Fitting an antibody Fv to a LytTR-type domain

A protein surface that mixes oily side chains with charged and polar groups poses an awkward problem. A binder gains by covering the oily parts, but each polar group it strips of water needs a new partner. Here the surface belongs to an HTH LytTR-type domain-containing protein from Bacillota, and the binder is an antibody Fv. All structures and binding effects below are computed, and none is measured.

Target sequence: MLHDGNYFQVAPEEIYYFEAVDNKVFLYLEKEVYETKRKLYELEQIFQGTDFFRASKSCIVNLAKVKSLSPAFNGRFEAFMRNGERVMISRQYVSALKEKLGL

Starting Fv: VH: EVQLVESGGGLVQPGRSLRLSCTASGFTFSKHEMDWVRQAPGKGLEWVAEIGPKALGGHTEYAESVKGRFTISRDDSKSIVYLQMNSLRTEDTALYYCTRNGGDPDDDDDHGYFAVWGKGTTVTVSS VL: DIQMTQSPSSVSASVGDRVTITCRASQSVRNELNWYQQKPGKAPKLLIYKSSSLHSGVPSRFSGSGSGTDFTLTISSLQPEDFASYFCQQDFIVHPTFGGGTKVEME

This is the structural model for those sequences.
């Protein structure tokens, strides 16, 4: 259960990604969006050793919700999510992605 | 001073080849994504190709209009990016700019904006 | 590819005028939209990146706004050195593409 200072009943398995916008952090489900009081670095620590991966300075993506990965412009990777959304993995995090995936 | 200097342009017949060079100075060349962007006379801008840092996998990508004909490469020891242009067509006639992509690579600067531009080198493809 | 449509294609303006240029993407590019200035015979110069971030050394009279598909570049008080062509460019998830340009010329 995610702890964000609010009593939202969100299973981690339902979360597609976290995104930081204007000093606020949002979590995105298949169709819903919630705010958490946790910072991305705290969420990264909480979800260490899971399919949640730091994709950029502003995003943590759930790799279990990724349908496919492909190279994108400027050395990035594009994660095509199972709900039809597209999430970018910044070039600085691509090496860590490859390591996590055994590439 | 950050500087990009293109060379190798000229007049060539359709079907022939040309190799452009871009010499970079004033920054850590090996850490940056490098691109070619062209501009036909009196027209807008068209992105042509990119090549990423070797440390990040050295990925290359091409505009559909040049894919299979052009090859981008880099020599980090000399701080040079190249564009090998084969099977040239009249529609490849343009001023070719070398660009440095993005800002500081150690930040979250993974956006594909073209921060530094050379003066360009002219390629004219005409019979 | 994502098509970028700029309007107007040209605008006549006087020094001191407020000038607004728009750029529309054929699909969402989120905030990954950049603006360039180009003077005749010169290379383009980056003005704005990430929709609204002012590049180093660019005067504060330039501002950008928008997200998704609709973006604007605003020059709050046109100066003599601002007569030029302006281009938008997306860098989201496909090959980067440029708008057709907007020429700002002296009335």

Binder residues are marked VH or VL and numbered sequentially along each chain. The starting design, which has no reliably modelled binding pose, is the first running best.

1. The first variant puts aspartate in place of VH Gly112, in CDR-H3, where the starting contacts are unknown. Once the substitution is made, the predicted interaction with the target is undermined. The pose stays uncertain, so no contact explains the loss.

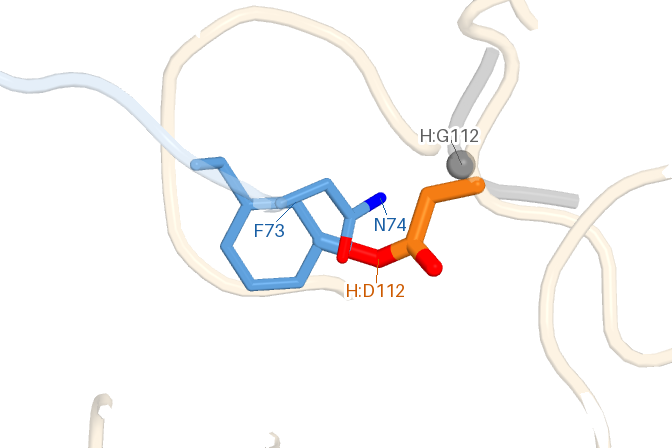
Aspartate (orange) in place of VH Gly112 (gray), with target Phe73 and Asn74 in blue. Only one of the repeated predictions is pictured each time, with dashes for its possible hydrogen bonds; only those that persist from model to model count as bonds in the text.

2. Arginine goes in place of VL Pro96, a CDR-L3 residue whose partners are also unknown. For this variant, the computed affinity declines. A long, charged side chain may fit poorly here, though there is no dependable pose to check.

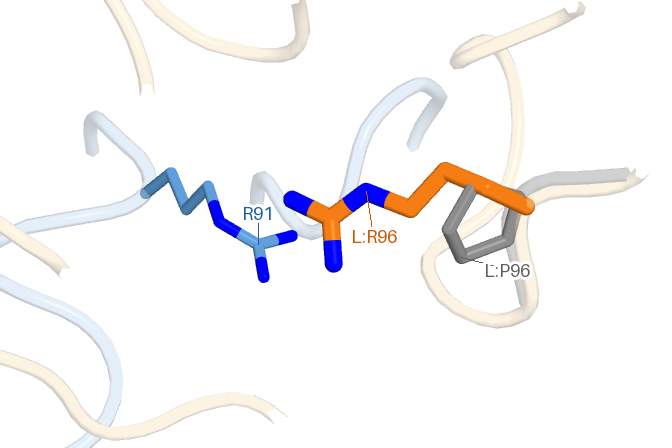
Arginine in place of VL Pro96 near target Arg91, with the old binder laid onto the new pose.

3. Glutamate takes the place of VH Pro105, in CDR-H3, again without known contacts. In this variant, the modelled interaction is weakened. The pose remains unresolved, but the loop may miss proline's rigidity.

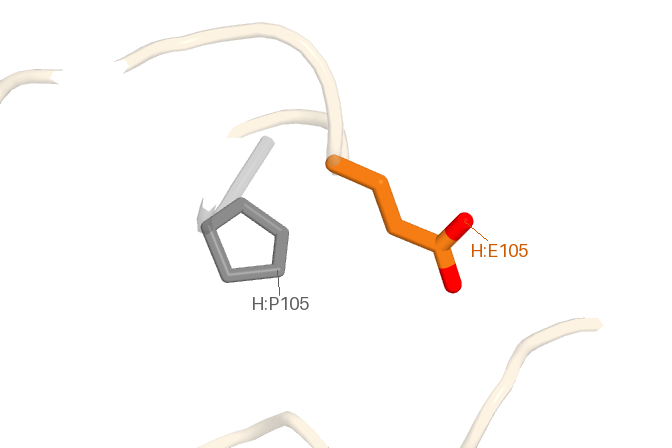
Glutamate in place of VH Pro105, with the old binder laid onto the new pose and no target residue close enough to draw.

4. Tyrosine in place of VL Phe92 adds a hydroxyl to a CDR-L3 ring with no established partner. With this change, the predicted interaction is strengthened, and the variant becomes the running best. A credible pose emerges, in which the tyrosine hydrogen-bonds to target Glu78 and rests against target Met88. It probably suits this strand surface by serving a polar and a nonpolar neighbour at once.

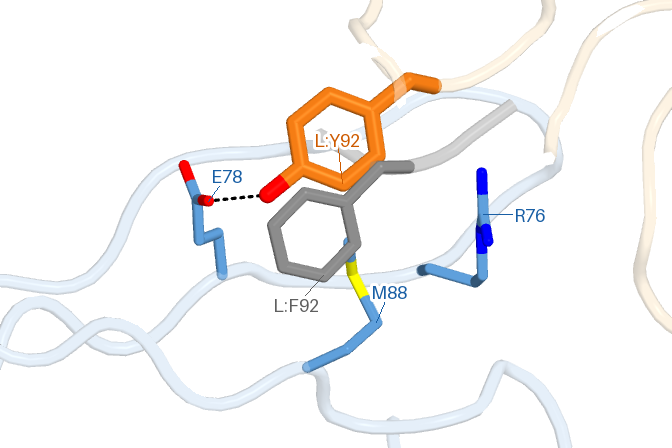
Tyrosine in place of VL Phe92, with target Arg76, Glu78 and Met88.

5. This variant has glutamine in place of VH Asp109, serine in place of VH His111 and methionine in place of VL Tyr92. The aspartate's backbone hydrogen-bonds to target Arg91, the histidine grazes target Asn74, and the tyrosine engages target Glu78 and Met88. For the trio, the computed affinity declines. The pose becomes uncertain. Methionine cannot replace tyrosine's hydrogen bond, but any of the three substitutions could be responsible.

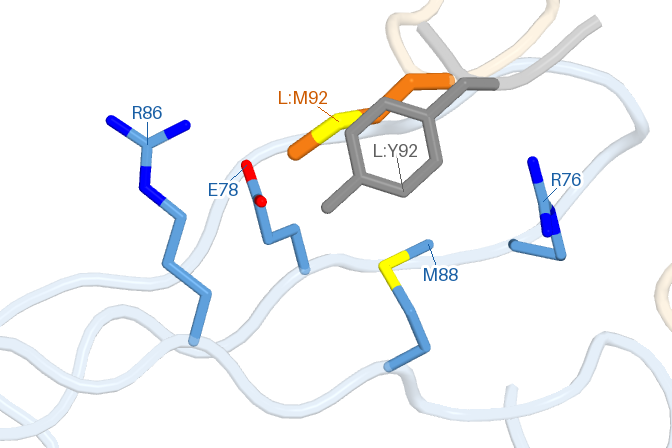
Methionine in place of VL Tyr92, with target Arg76, Glu78, Arg86 and Met88.

6. Glutamine goes in place of each of VH Glu33, VH Leu56 and VH His111. The CDR-H1 glutamate lies against target Asn74 and forms a salt bridge with target Arg91, the CDR-H2 leucine leans on that arginine, and the histidine skims target Asn74. In this variant, the predicted interaction is weakened, and no clear pose survives. Losing the charge pair is a plausible cause, though it is not tested alone.

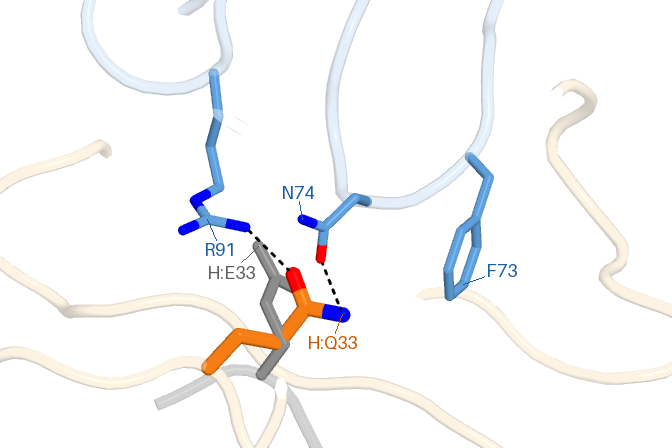
Glutamine in place of VH Glu33, with target Phe73, Asn74 and Arg91.

7. Asparagine takes the place of VH His59, a CDR-H2 residue lying against Gly75 in a target loop. Once this is done, the modelled interaction is undermined. The new contacts cannot be assigned. Glycine leaves its backbone accessible, and a flat ring may cover it better than a small amide does.

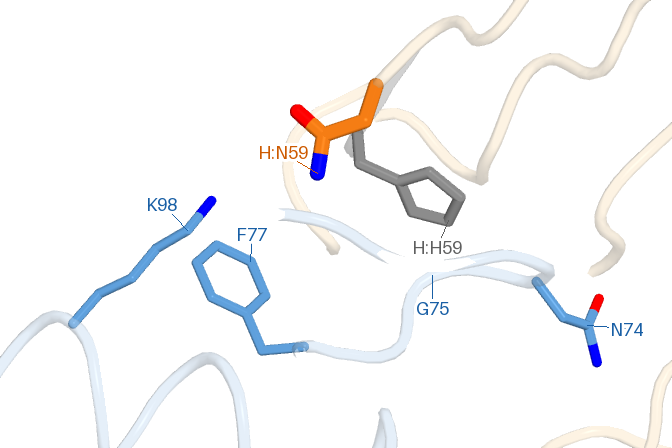
Asparagine in place of VH His59, with target Asn74, Gly75, Phe77 and Lys98.

8. Alanine goes in place of VH Asp108, which sits in CDR-H3 against target Lys57. For this variant, the predicted affinity declines sharply. No trustworthy pose remains. An acidic group probably suits the neighbourhood of a positive lysine, and a methyl group offers neither charge nor hydrogen bonds.

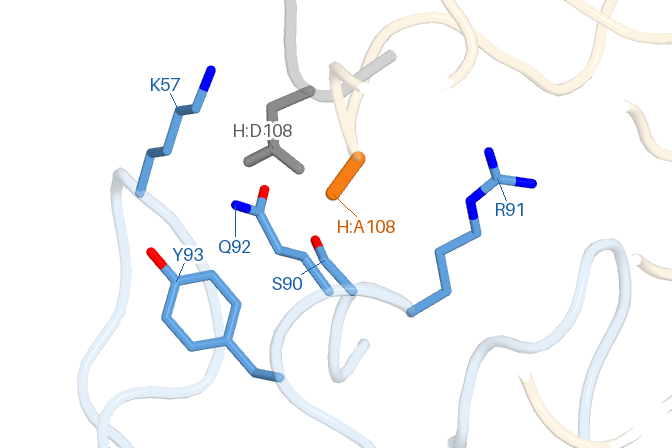
Alanine in place of VH Asp108, with target Lys57, Ser90, Arg91, Gln92 and Tyr93.

9. Threonine takes the place of VL Val94, which nestles against target Pro71 and Ala72. In this variant, the computed interaction is weakened, and the pose is in doubt. The two side chains have nearly the same shape, so the likely cost is a hydroxyl facing a nonpolar patch.

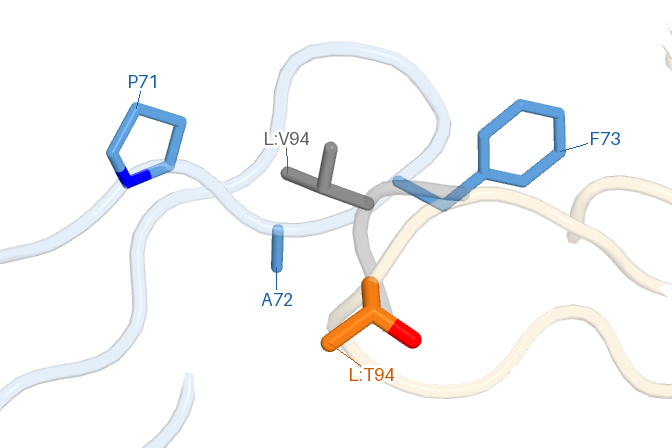
Threonine in place of VL Val94, laid onto the earlier pose, with target Pro71, Ala72 and Phe73.

10. Alanine in place of VH His59 removes the ring that covers target Gly75. With this substitution, the predicted interaction is undermined. The pose is unreliable, as with asparagine, and together the two results suggest that the ring itself matters.

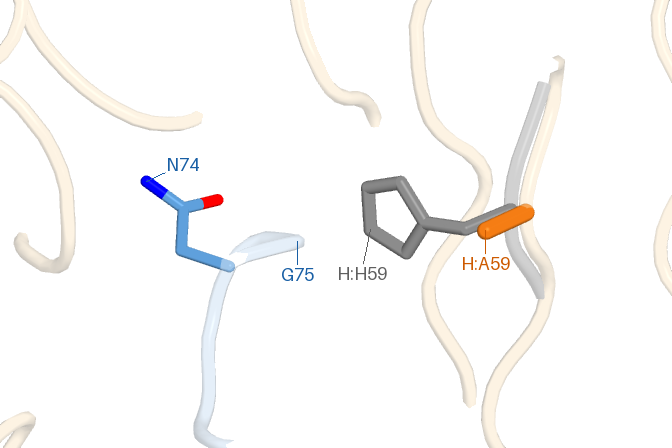
Alanine in place of VH His59, laid onto the earlier pose, with target Asn74 and Gly75.

11. Glycine goes in place of VL Ile93, which only brushes target Ala72 and Phe73. For this variant, the computed affinity improves, and the glycine joins VL Tyr92 in the running best. It makes a backbone-to-backbone hydrogen bond with target Phe73, while VH Leu56 gains contact with target Gln92. Extra flexibility may let CDR-L3 settle against the target strand.

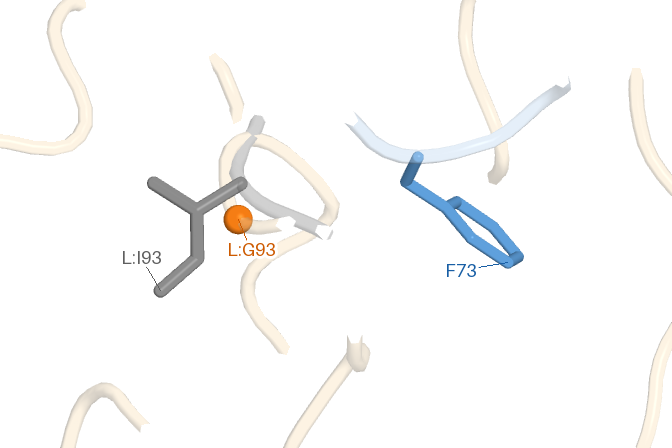
Glycine in place of VL Ile93, with target Phe73.

12. Isoleucine takes the place of VL Pro96, now resting against target Phe73. In this variant, the modelled interaction is greatly weakened. No convincing pose is found. Since arginine also fares poorly here, the position may lack room for a larger side chain, whether charged or oily.

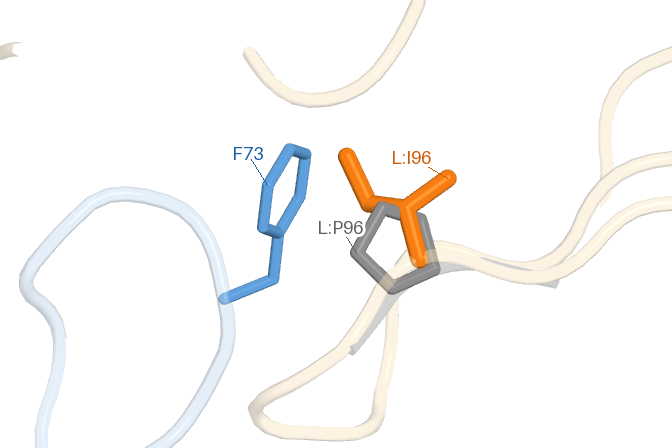
Isoleucine in place of VL Pro96, laid onto the earlier pose, with target Phe73.

13. Aspartate again goes in place of VH Gly112, which in the running best lightly touches target Phe73 and Asn74. Once it is there, the predicted interaction is severely undermined, and the pose loses definition. Losses in two backgrounds suggest that this spot cannot house a charged side chain, or needs a backbone shape that favors glycine.

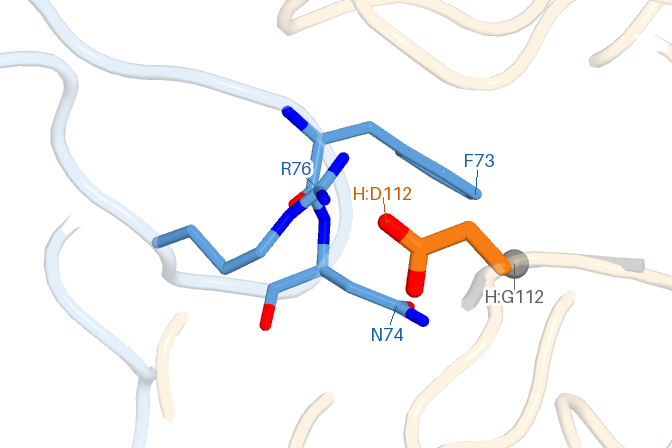
Aspartate in place of VH Gly112, laid onto the earlier pose, with target Phe73, Asn74 and Arg76.

14. Proline takes the place of VH Asp108, which now lies against target Lys57 and hydrogen-bonds both to its backbone and to target Ser90. For this variant, the computed affinity declines steeply. The new contacts are uncertain. Like alanine, proline lacks the carboxylate, which is probably the shared problem, and it may also distort the loop.

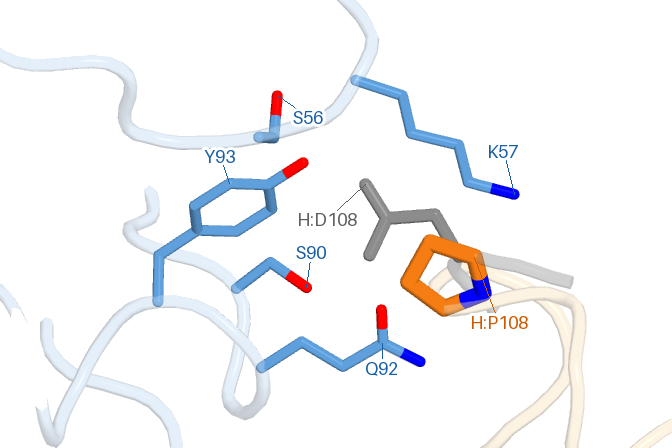
Proline in place of VH Asp108, laid onto the earlier pose, with target Ser56, Lys57, Ser90, Gln92 and Tyr93.

15. Isoleucine in place of VL Val94 adds a carbon to the side chain that meets target Pro71 and Ala72. In this variant, the predicted interaction is roughly preserved, and the running best keeps valine. Isoleucine contacts only the proline. Set beside the threonine result, this suggests that nonpolar character counts for more than exact size.

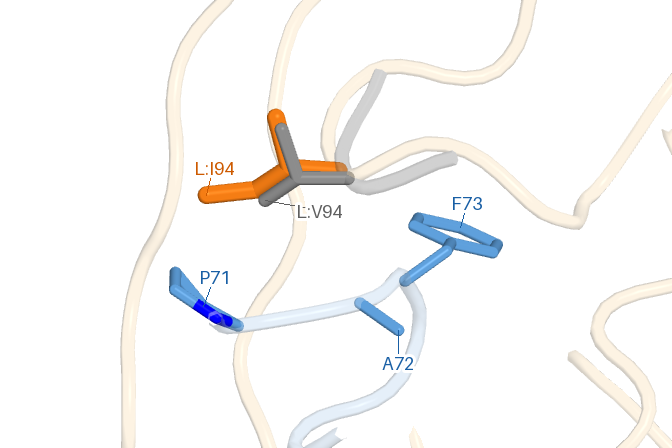
Isoleucine in place of VL Val94, with target Pro71, Ala72 and Phe73.

16. Threonine goes in place of VL Asp91, which presses against target Phe73 and hydrogen-bonds through its backbone to target Arg76. Once this substitution is made, the predicted interaction is greatly strengthened, and threonine is carried forward. The contacts are unchanged, so they do not explain the gain. One possibility is that burying a neutral side chain beside an aromatic ring costs much less than burying a charge.

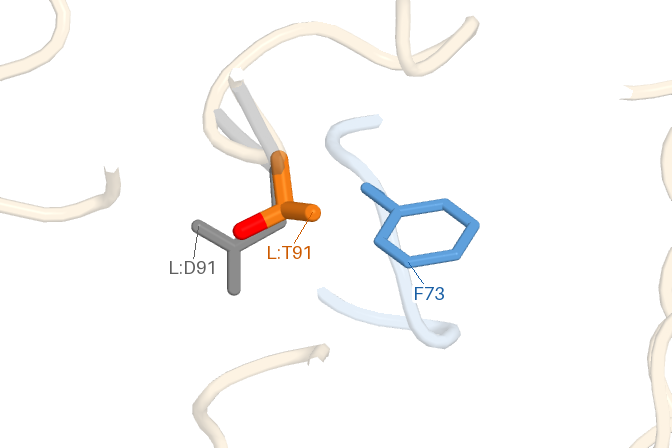
Threonine in place of VL Asp91, with target Phe73.

17. This variant has phenylalanine in place of VL Gly93, proline in place of VL His95 and serine in place of VL Pro96. The glycine shares a backbone hydrogen bond with target Phe73, the histidine has no lasting target contact, and the old proline rests on target Phe73. For the combination, the computed affinity improves, and all three enter the running best. VL Phe93 only grazes target Phe73, VL Pro95 finds no steady partner, and VL Ser96 maintains the contact with target Phe73. VH Glu33 stops packing against target Arg91 but keeps the salt bridge. These contacts do not account for the gain, which may come from a reshaped loop and cannot be credited to one substitution.

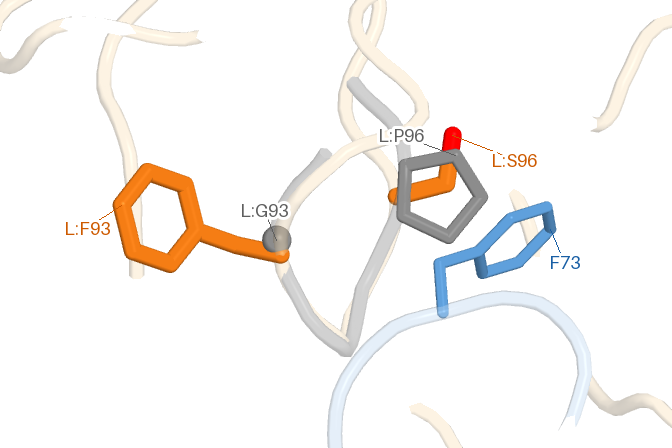
Phenylalanine in place of VL Gly93 and serine in place of VL Pro96, with target Phe73.

Variant 17 is the best overall, with a confidently modelled interface and far better predicted binding than the start. All its changes lie in CDR-L3: VL Thr91, Tyr92, Phe93, Pro95 and Ser96.

Final Fv: VH: EVQLVESGGGLVQPGRSLRLSCTASGFTFSKHEMDWVRQAPGKGLEWVAEIGPKALGGHTEYAESVKGRFTISRDDSKSIVYLQMNSLRTEDTALYYCTRNGGDPDDDDDHGYFAVWGKGTTVTVSS VL: DIQMTQSPSSVSASVGDRVTITCRASQSVRNELNWYQQKPGKAPKLLIYKSSSLHSGVPSRFSGSGSGTDFTLTISSLQPEDFASYFCQQTYFVPSTFGGGTKVEME

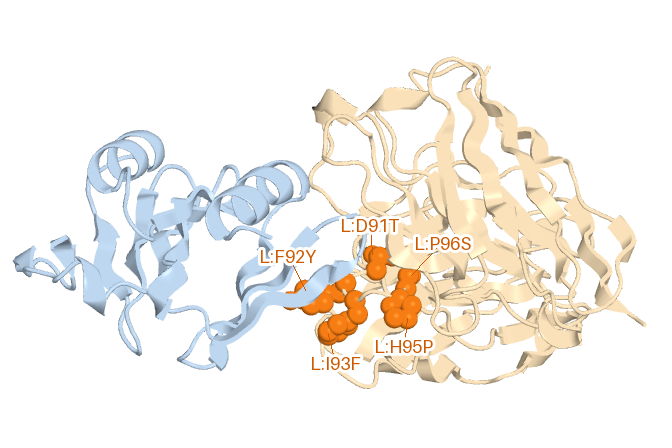
The whole final complex, with the target pale blue, the binder pale orange and side chains that differ from the start as orange spheres.

The predictions favor a binder that surrounds target Phe73 and satisfies the polar groups nearby. VH Trp47, Glu50 and Phe114 contact that residue together with VL Thr91, Val94 and Ser96. Around it, VH Asn101 hydrogen-bonds to target Asn74, VH Asp110 to target Asn74, Ser90 and Arg91, and VL Arg30 to the backbone of target Arg86. VH Leu56 covers target Arg91 and Gln92, while salt bridges join VH Glu33 to target Arg91 and VL Glu32 to target Arg76.

In VL, the preferred side chains are neutral threonine at 91, tyrosine with its ring and hydroxyl at 92, a branched nonpolar residue at 94 and a compact one at 96. VL position 93 shows no simple size rule, since glycine and, with altered neighbours, phenylalanine both appear in improved variants. In VH, the predictions favor keeping the ring of His59, the minimal Gly112 and the acidic Asp108, although the last two are not among the final model's main contacts. They argue against charge at VL 91 or VH 112, a hydroxyl at VL 94, bulk at VL 96 and glutamate in place of VH Pro105.